The target is a pyridoxamine 5'-phosphate oxidase family protein from Breznakia.

Target sequence: MNYLDIFYQTMEEAKNIAVATSIKDKPHVRIMDFVYDKDKNIIYIATFKNNTKVNEFKENPNVSFTTLPTQSQKHVRSIDAIVKKSETSIFDIADAFIQKNPEFKNTLDMAGPMLDVFEIHSNHFTVIPDIKNAKTITI

Starting nanobody, numbered sequentially rather than by an antibody scheme: QVQLVESGGGLVQAGDSLRLSCAASGRILIFEAQGWFRQAPGKERERVASIFVSYGITDYADSVKGRFTISRDNAKRTLYLQMNTLKPEDTAVYYCAAGGLYYPLYWGQGTQVTVSS

Predicted structure:
């Protein structure tokens, strides 16, 4: 399996992404659910409207991320990603989020109308298939 | 261990008002979102109203817009549902819920609201 195949497999299998932001040289990081759209090369994330991280995205759209490692230690990182607000409603992509994490259904039921969707864009991903190997790919 | 306790339900007539309260206690005292759900006999539980606690953003099911108001007293850690112009179809057990995007919902045991013609 080549690194591109491992990339797509990892982005489908991983449930969580740690997203790092920076504002005035102060780093912040949090774990979020995500969905990757292979056709558009977009990572979708959701957060509550007016959450403080929304302001962080606006003031500095430069982010980095890592998926959380699977049991096989497989994960994907990017250090040069850009975040922006999506025109997509959470309801338009909810099935994909629920498929990755069925507990998201509860959050959607409670708070779906209070969620905004953001997109993370990157052309460079470091793919780590195991503890011995890593390669940066361009997409 | 989070505990949510609803109160304020009862039997009322169509056109009346009720105010439901939900007191939160326990080790987890800050939630991203809170809401009211209801379940009528033989029906699925449905969302009635939600509030994003830190910013006060609210949302309502279409069936209750203009009649119900969700609010929160942050000092008392109490969620409210003001129900005006009640209709027989509002009859249900009303549940308080609290949680966030990335952790499970906590539910109260419910309070009965019955609206007679």

All structures and binding effects described here are computed, not measured.

## Round 1

A33W, F52I, G99Y and L105F arrive together. Beforehand, binder F52 rests on target F48 and M114, and binder L105 on target N106 and M110. Binder A33 and G99 graze target M110, with A33 also near target A111. What is your call: keep, cut, or indifferent?

Cut; predicted binding worsens. The variant cannot be placed reliably on the target, so no contacts explain the loss, and no single mutation can be blamed.

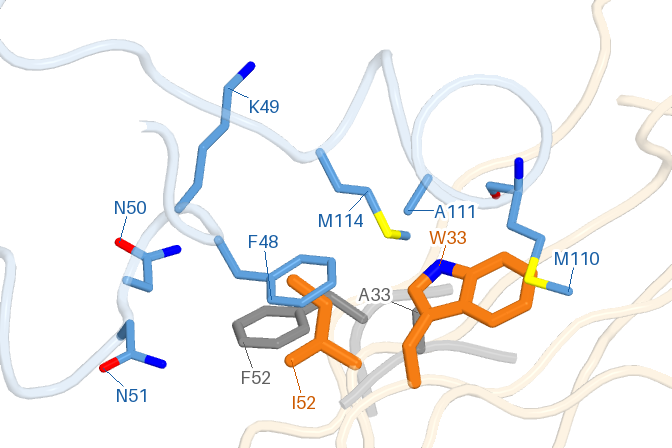
F52I and A33W, with old side chains in gray, new ones in orange, and target residues including F48, M110 and M114 in blue. Only one of the repeated predictions is pictured each time, with dashes for its possible hydrogen bonds; the text follows the consensus of the predictions, so the two can differ.

## Round 2

The starting sequence now takes Y55S, G99V, G100L and Y103L. Binder Y55 lies against target N50 and N51, hydrogen-bonding to the N50 backbone. In CDR3, G99 grazes target M110, the G100 backbone bonds to target T107, and Y103 has no stable partner. Is this a gain-of-affinity combination?

Yes, predicted affinity improves greatly, and this becomes the parent sequence. V99 packs against target F48 and M110, while S55 only brushes target N50 and neither new leucine makes lasting contact. Binder L105 gains target T107, and binder W107 gains target N106. The added packing may outweigh the lost contacts, though the four effects cannot be separated.

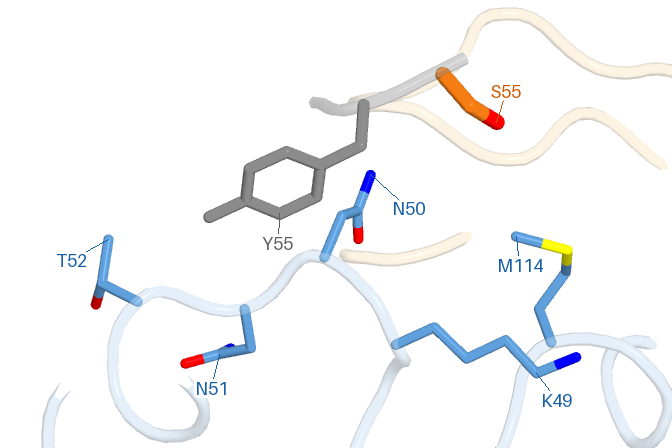
Y55S beside target N50, N51 and M114.

## Round 3

A33T alters a CDR1 alanine that now sits against target F48. How is the thermodynamic favourability of binding affected?

It is predicted to fall sharply, and no dependable pose emerges. Threonine's branched, polar side chain may not fit where a methyl group meets the aromatic ring.

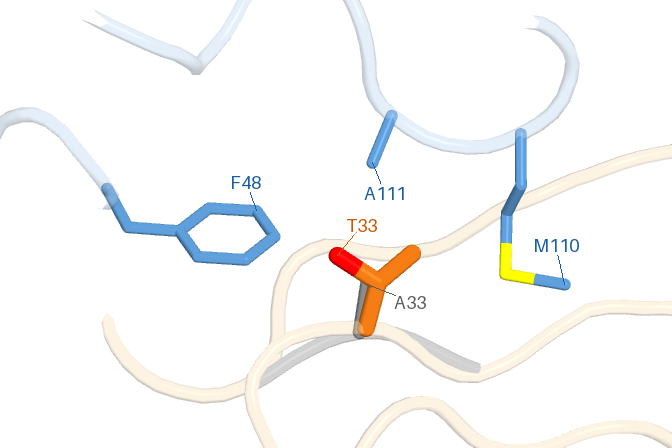
A33T laid onto the parent's pose, near target F48, M110 and A111.

## Round 4

A97Y enlarges a residue at the base of CDR3 that only skims target M110. What is your verdict: tighter, looser, or the same binding?

Looser, by prediction. Y97 merely brushes target M114, and the binder shifts, breaking the hydrogen bonds from its R47 and S50 to the target backbone at D109 and M110. The ring probably needs more room than this position offers.

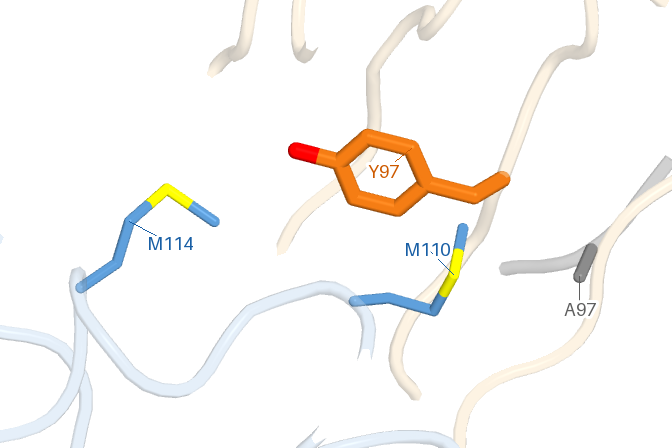
A97Y with target M110 and M114.

## Round 5

Y102L replaces a CDR3 tyrosine that leans on target I31 and M32. Is binding better afterward, or not?

Better, in the prediction, and Y102L joins the parent sequence. L102 settles among target A46, F104 and L115, with a backbone hydrogen bond to target T107. Neighbouring binder L103 now reaches target N101, E103 and F104. Leucine appears to suit this hydrophobic patch, letting the loop seat more fully.

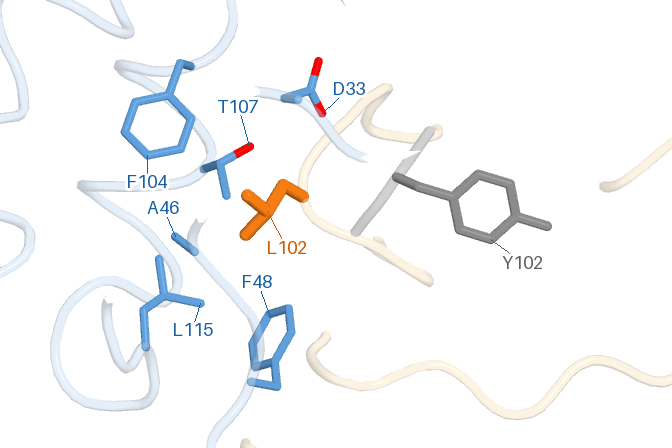
Y102L near target A46, F104, T107 and L115, with the old binder laid onto the new pose.

## Round 6

Q34V and G35Y change adjacent CDR1 residues, each in glancing contact with target M110. Would you keep them, cut them, or be indifferent?

Cut them; computed binding is much worse. V34 holds no contact, Y35 presses on target F48 and M114, and the binder docks differently. A ring in place of glycine could force that rearrangement, but valine may contribute too.

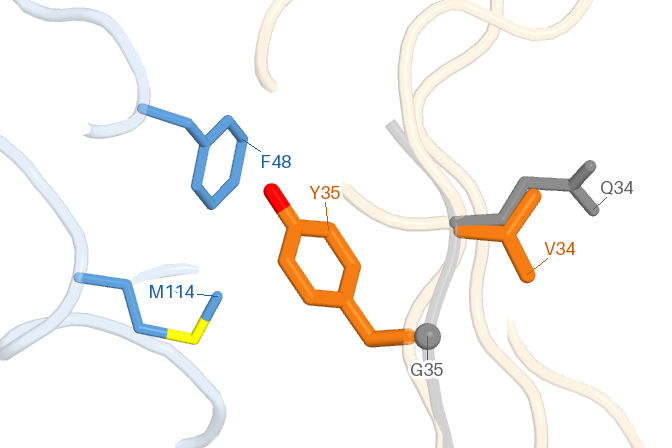
G35Y and Q34V near target F48 and M114, with the old binder laid onto the new pose.

## Round 7

L101V shortens a binder side chain that lightly touches target F48, N51 and K53. Is it a gain-of-affinity substitution?

No, predicted affinity is essentially unchanged, so the parent sequence retains leucine. V101 still grazes target F48. There was apparently little packing here to lose.

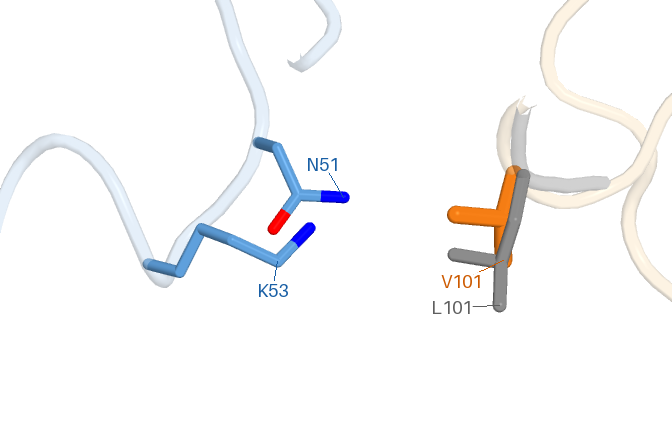
L101V beside target N51 and K53.

## Round 8

S50R replaces a CDR2 serine that nestles against target M110 and hydrogen-bonds to its backbone. What happens to the favourability of binding?

It is expected to go down. R50 still meets M110 but lacks the hydrogen bond, and the bond from binder E32 to target N51 also disappears. A short hydroxyl side chain seems better matched to this close approach than a long, charged one.

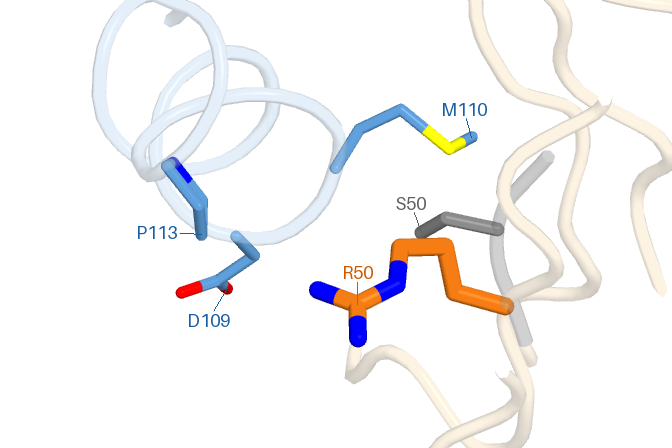
S50R with target D109, M110 and P113.

## Round 9

CDR3 takes L101F, L102F, P104A and L105K. Binder L101 skims target F48, N51 and K53, L102 occupies the hydrophobic patch, and P104 grazes target E103. Binder L105 lies along target E103, N106 and T107, its backbone bonded to E103. Tighter, looser, or the same?

Much looser, as modelled. F102 keeps the patch and A104 reaches target N106, but F101 and K105 make no sustained contact, and binder W107 loses its hydrogen bond to target E103. Losing the L105 contacts is a plausible cause, though it is not isolated here.

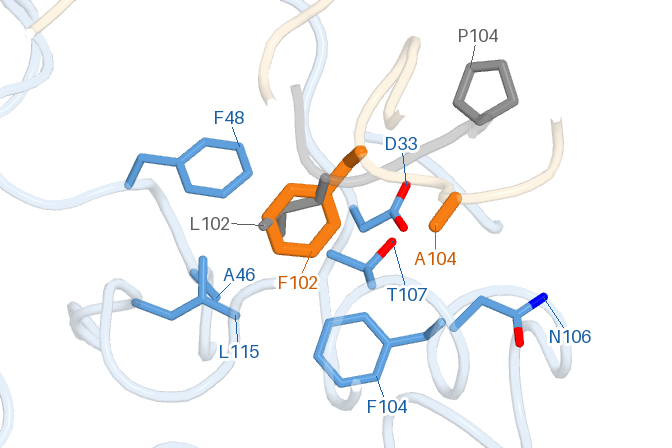
L102F and P104A among target A46, F104, N106 and L115.

## Round 10

A98R changes a CDR3 alanine that just reaches target M110. Does binding get better, or not?

Not; it is predicted to be far worse. R98 touches M110 no more firmly, while the pose shifts and binder V99 comes off target F48. The bulky, charged side chain probably disturbs its neighbours' fit.

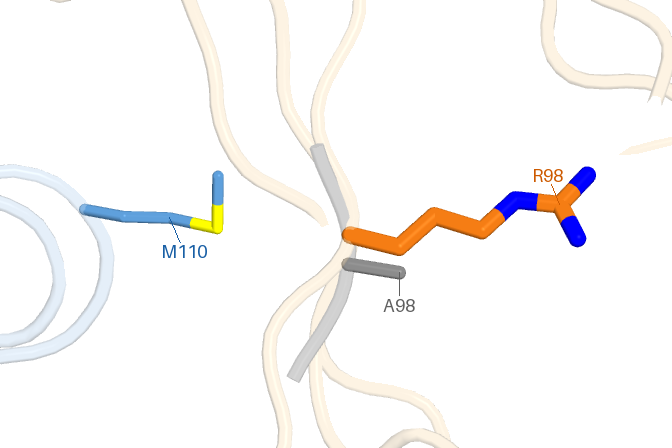
A98R beside target M110.

## Round 11

Next come Q34V, G35N, L101A and P104E. All four original residues make only faint contact: Q34 and G35 with target M110, L101 with target F48, N51 and K53, and P104 with target E103. Keep, cut, or indifferent?

Cut; predicted binding worsens greatly. No replacement makes a firm contact, and the binder slides, costing its R47 and S50 their bonds to the target backbone. Crowding at binder position 35 or a new negative charge near target E103 might be responsible.

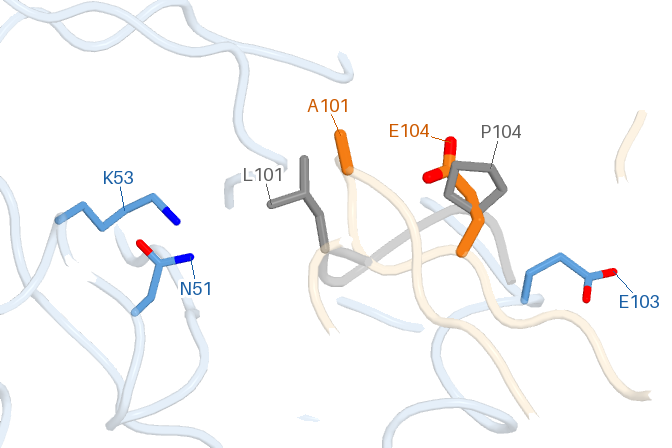
L101A and P104E with target N51, K53 and E103.

## Round 12

L105R changes only the binder leucine that lies along target E103, N106 and T107. Does this substitution gain affinity?

No, it sharply reduces predicted affinity. R105 loses both the packing and the backbone bond to target E103, and binder W107 loses its E103 bond too. Despite the nearby acidic residue, this stretch of target helix seems to prefer leucine's compact nonpolar surface to a positive charge.

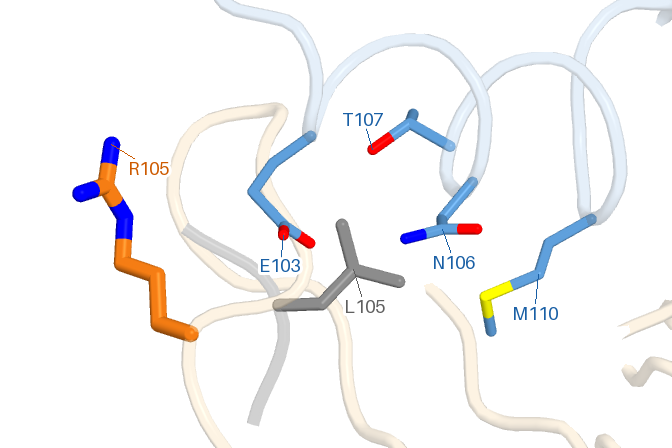
L105R near target E103, N106 and T107.

## Round 13

L101I and L102H come as a pair. Binder L101 brushes target F48, N51 and K53, while L102 sits among target A46, F104 and L115 and bonds through its backbone to target T107. How does the favourability of binding respond?

It goes down in the calculation. I101 remains peripheral, and H102 only grazes target I31. Binder L103 takes over target A46 and the T107 bond but abandons target N101 and E103. The more polar histidine likely suits the patch poorly, so the loop rearranges.

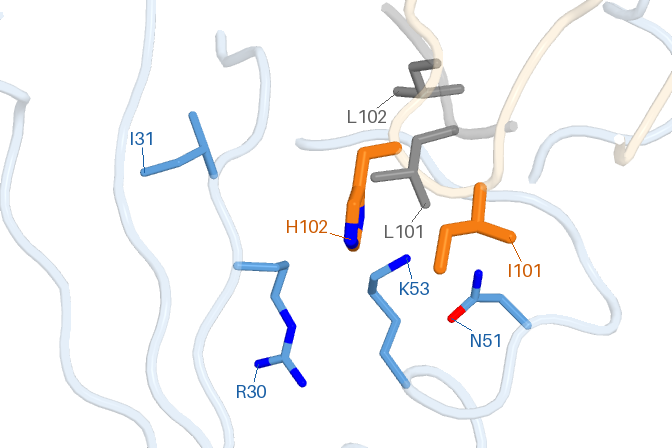
L102H and L101I near target I31, N51 and K53, with the old binder laid onto the new pose.

## Round 14

S54T adds a methyl group to a CDR2 serine that hydrogen-bonds to target N50. Would you expect tighter, looser, or the same binding?

About the same, by prediction, and serine stays. T54 has no persistent contact, which suggests that this hydrogen bond contributes little, perhaps because water can replace it.

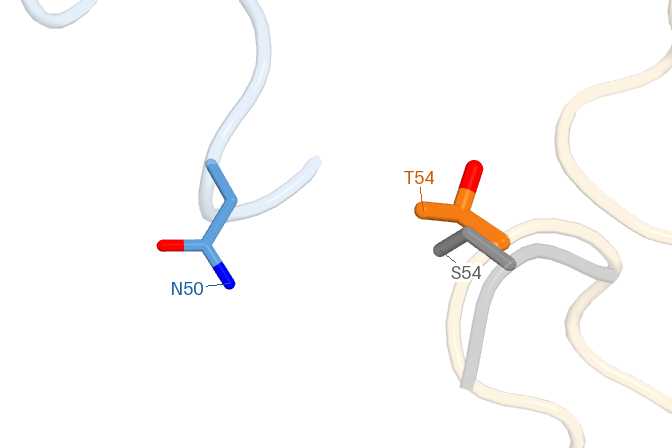
S54T beside target N50.

## Round 15

L101P returns to the binder leucine that skims target F48, N51 and K53. Is binding better with proline, or not?

Not; modelled binding is worse. P101 still brushes target F48, but binder L105 loses its backbone bond to target E103. Since valine is tolerated here, proline's constraint on the loop is a likelier cause than its smaller size.

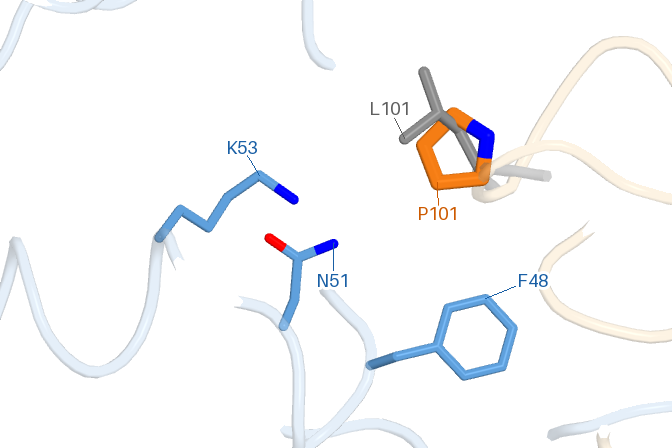
L101P with target F48, N51 and K53.

## Round 16

V99A trims a binder valine that rests on target F48 and M110, while L101Y replaces the leucine lightly touching target F48, N51 and K53. What is the call: keep, cut, or indifferent?

Keep; predicted binding improves, and both mutations enter the parent sequence. A99 now only grazes target F48 and M110, and Y101 just reaches F48. These contacts do not explain the gain, and neither mutation is tested alone.

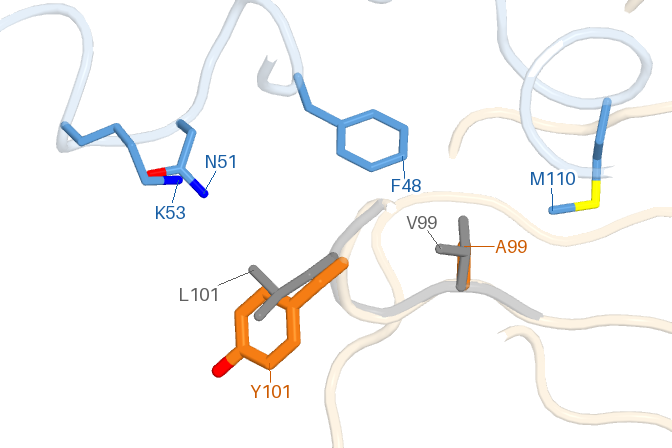
V99A and L101Y among target F48, N51, K53 and M110.

## Round 17

L102F and L105R change two binder leucines, the first among target A46, F104 and L115, the second against target N106 and T107 with a backbone bond to E103. Is this a gain-of-affinity pair?

No, computed affinity drops steeply. The binder adopts another pose, with F102 on target R30, M32 and K53, and R105 in a salt bridge with target D33. That bridge apparently cannot repay the lost contacts, which fits the cost of L105R alone.

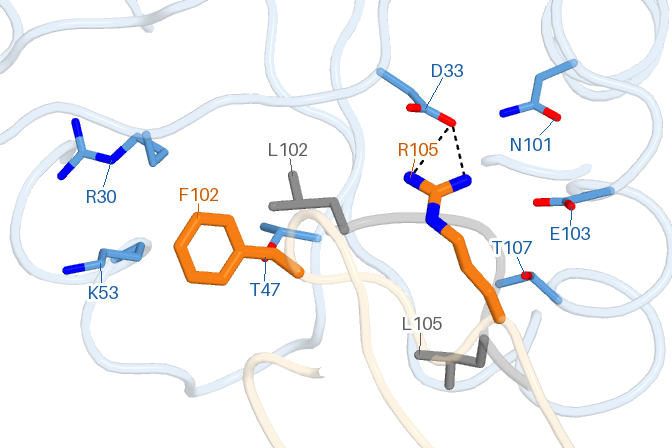
L102F and L105R near target R30, D33 and K53, with the old binder laid onto the new pose.

## Round 18

The mutations are E32R, Q34L, F52T and L102S. Binder E32 lies on target F48 and hydrogen-bonds to target N51, Q34 grazes target M110, F52 covers target A111 and M114, and L102 fills the hydrophobic patch. How is the favourability of binding affected?

It is predicted to decline, so the parent sequence stands. R32 keeps target F48 but loses the N51 bond, L34 stays marginal, and T52 meets target F48 and M114. S102 trades the patch for a hydrogen bond to target D33. Reduced hydrophobic burial is a reasonable suspect, though any of the four could contribute.

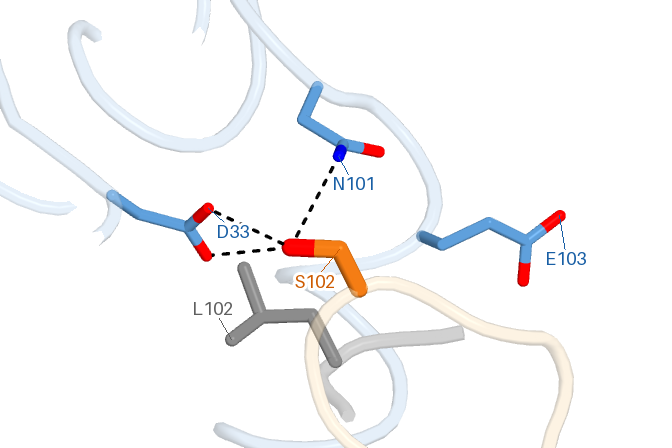
L102S near target D33, N101 and E103, with the old binder laid onto the new pose.

## What the predictions favour

The best design overall comes from round 16. It carries Y55S, G99A, G100L, L101Y, Y102L and Y103L relative to the start, and is predicted to bind far better, with a confidently modelled interface.

Final sequence: QVQLVESGGGLVQAGDSLRLSCAASGRILIFEAQGWFRQAPGKERERVASIFVSSGITDYADSVKGRFTISRDNAKRTLYLQMNTLKPEDTAVYYCAAALYLLPLYWGQGTQVTVSS

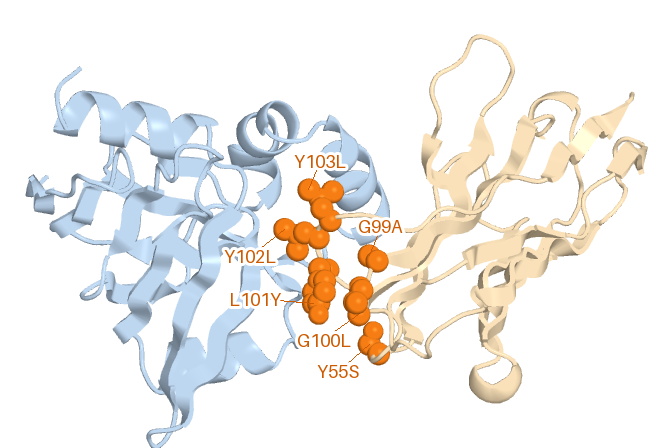
The final complex, with the target in pale blue, the binder in pale orange, and side chains that differ from the start as orange spheres.

The predictions favour a CDR3 that presents leucines to the target. Binder L102 fits among target A46, F104 and L115, while binder L103 and L105 line the target helix around E103 to T107. Backbone hydrogen bonds from L102 and L105, and a bond from binder W107 to target E103, accompany this packing. Leucine outperforms tyrosine at binder position 102, and combinations placing phenylalanine, histidine or serine there all fare worse.

Around target M110, the favoured binder supplies an aromatic F37, plus R47 and a small S50 that bond to the target backbone. Binder F52 covers target A111 and M114. Binder E32 and a small A33 meet target F48, with E32 also bonding to target N51.

Binder positions 54 and 101 tolerate conservative changes, but proline at 101 is disfavoured. The predictions also argue against arginine at 50, a positive charge at 105, and larger side chains at 33, 97 and 98, and probably at 35, which is changed only in combinations. They favour leaving these alanines and the glycine small, even where they hardly touch the target.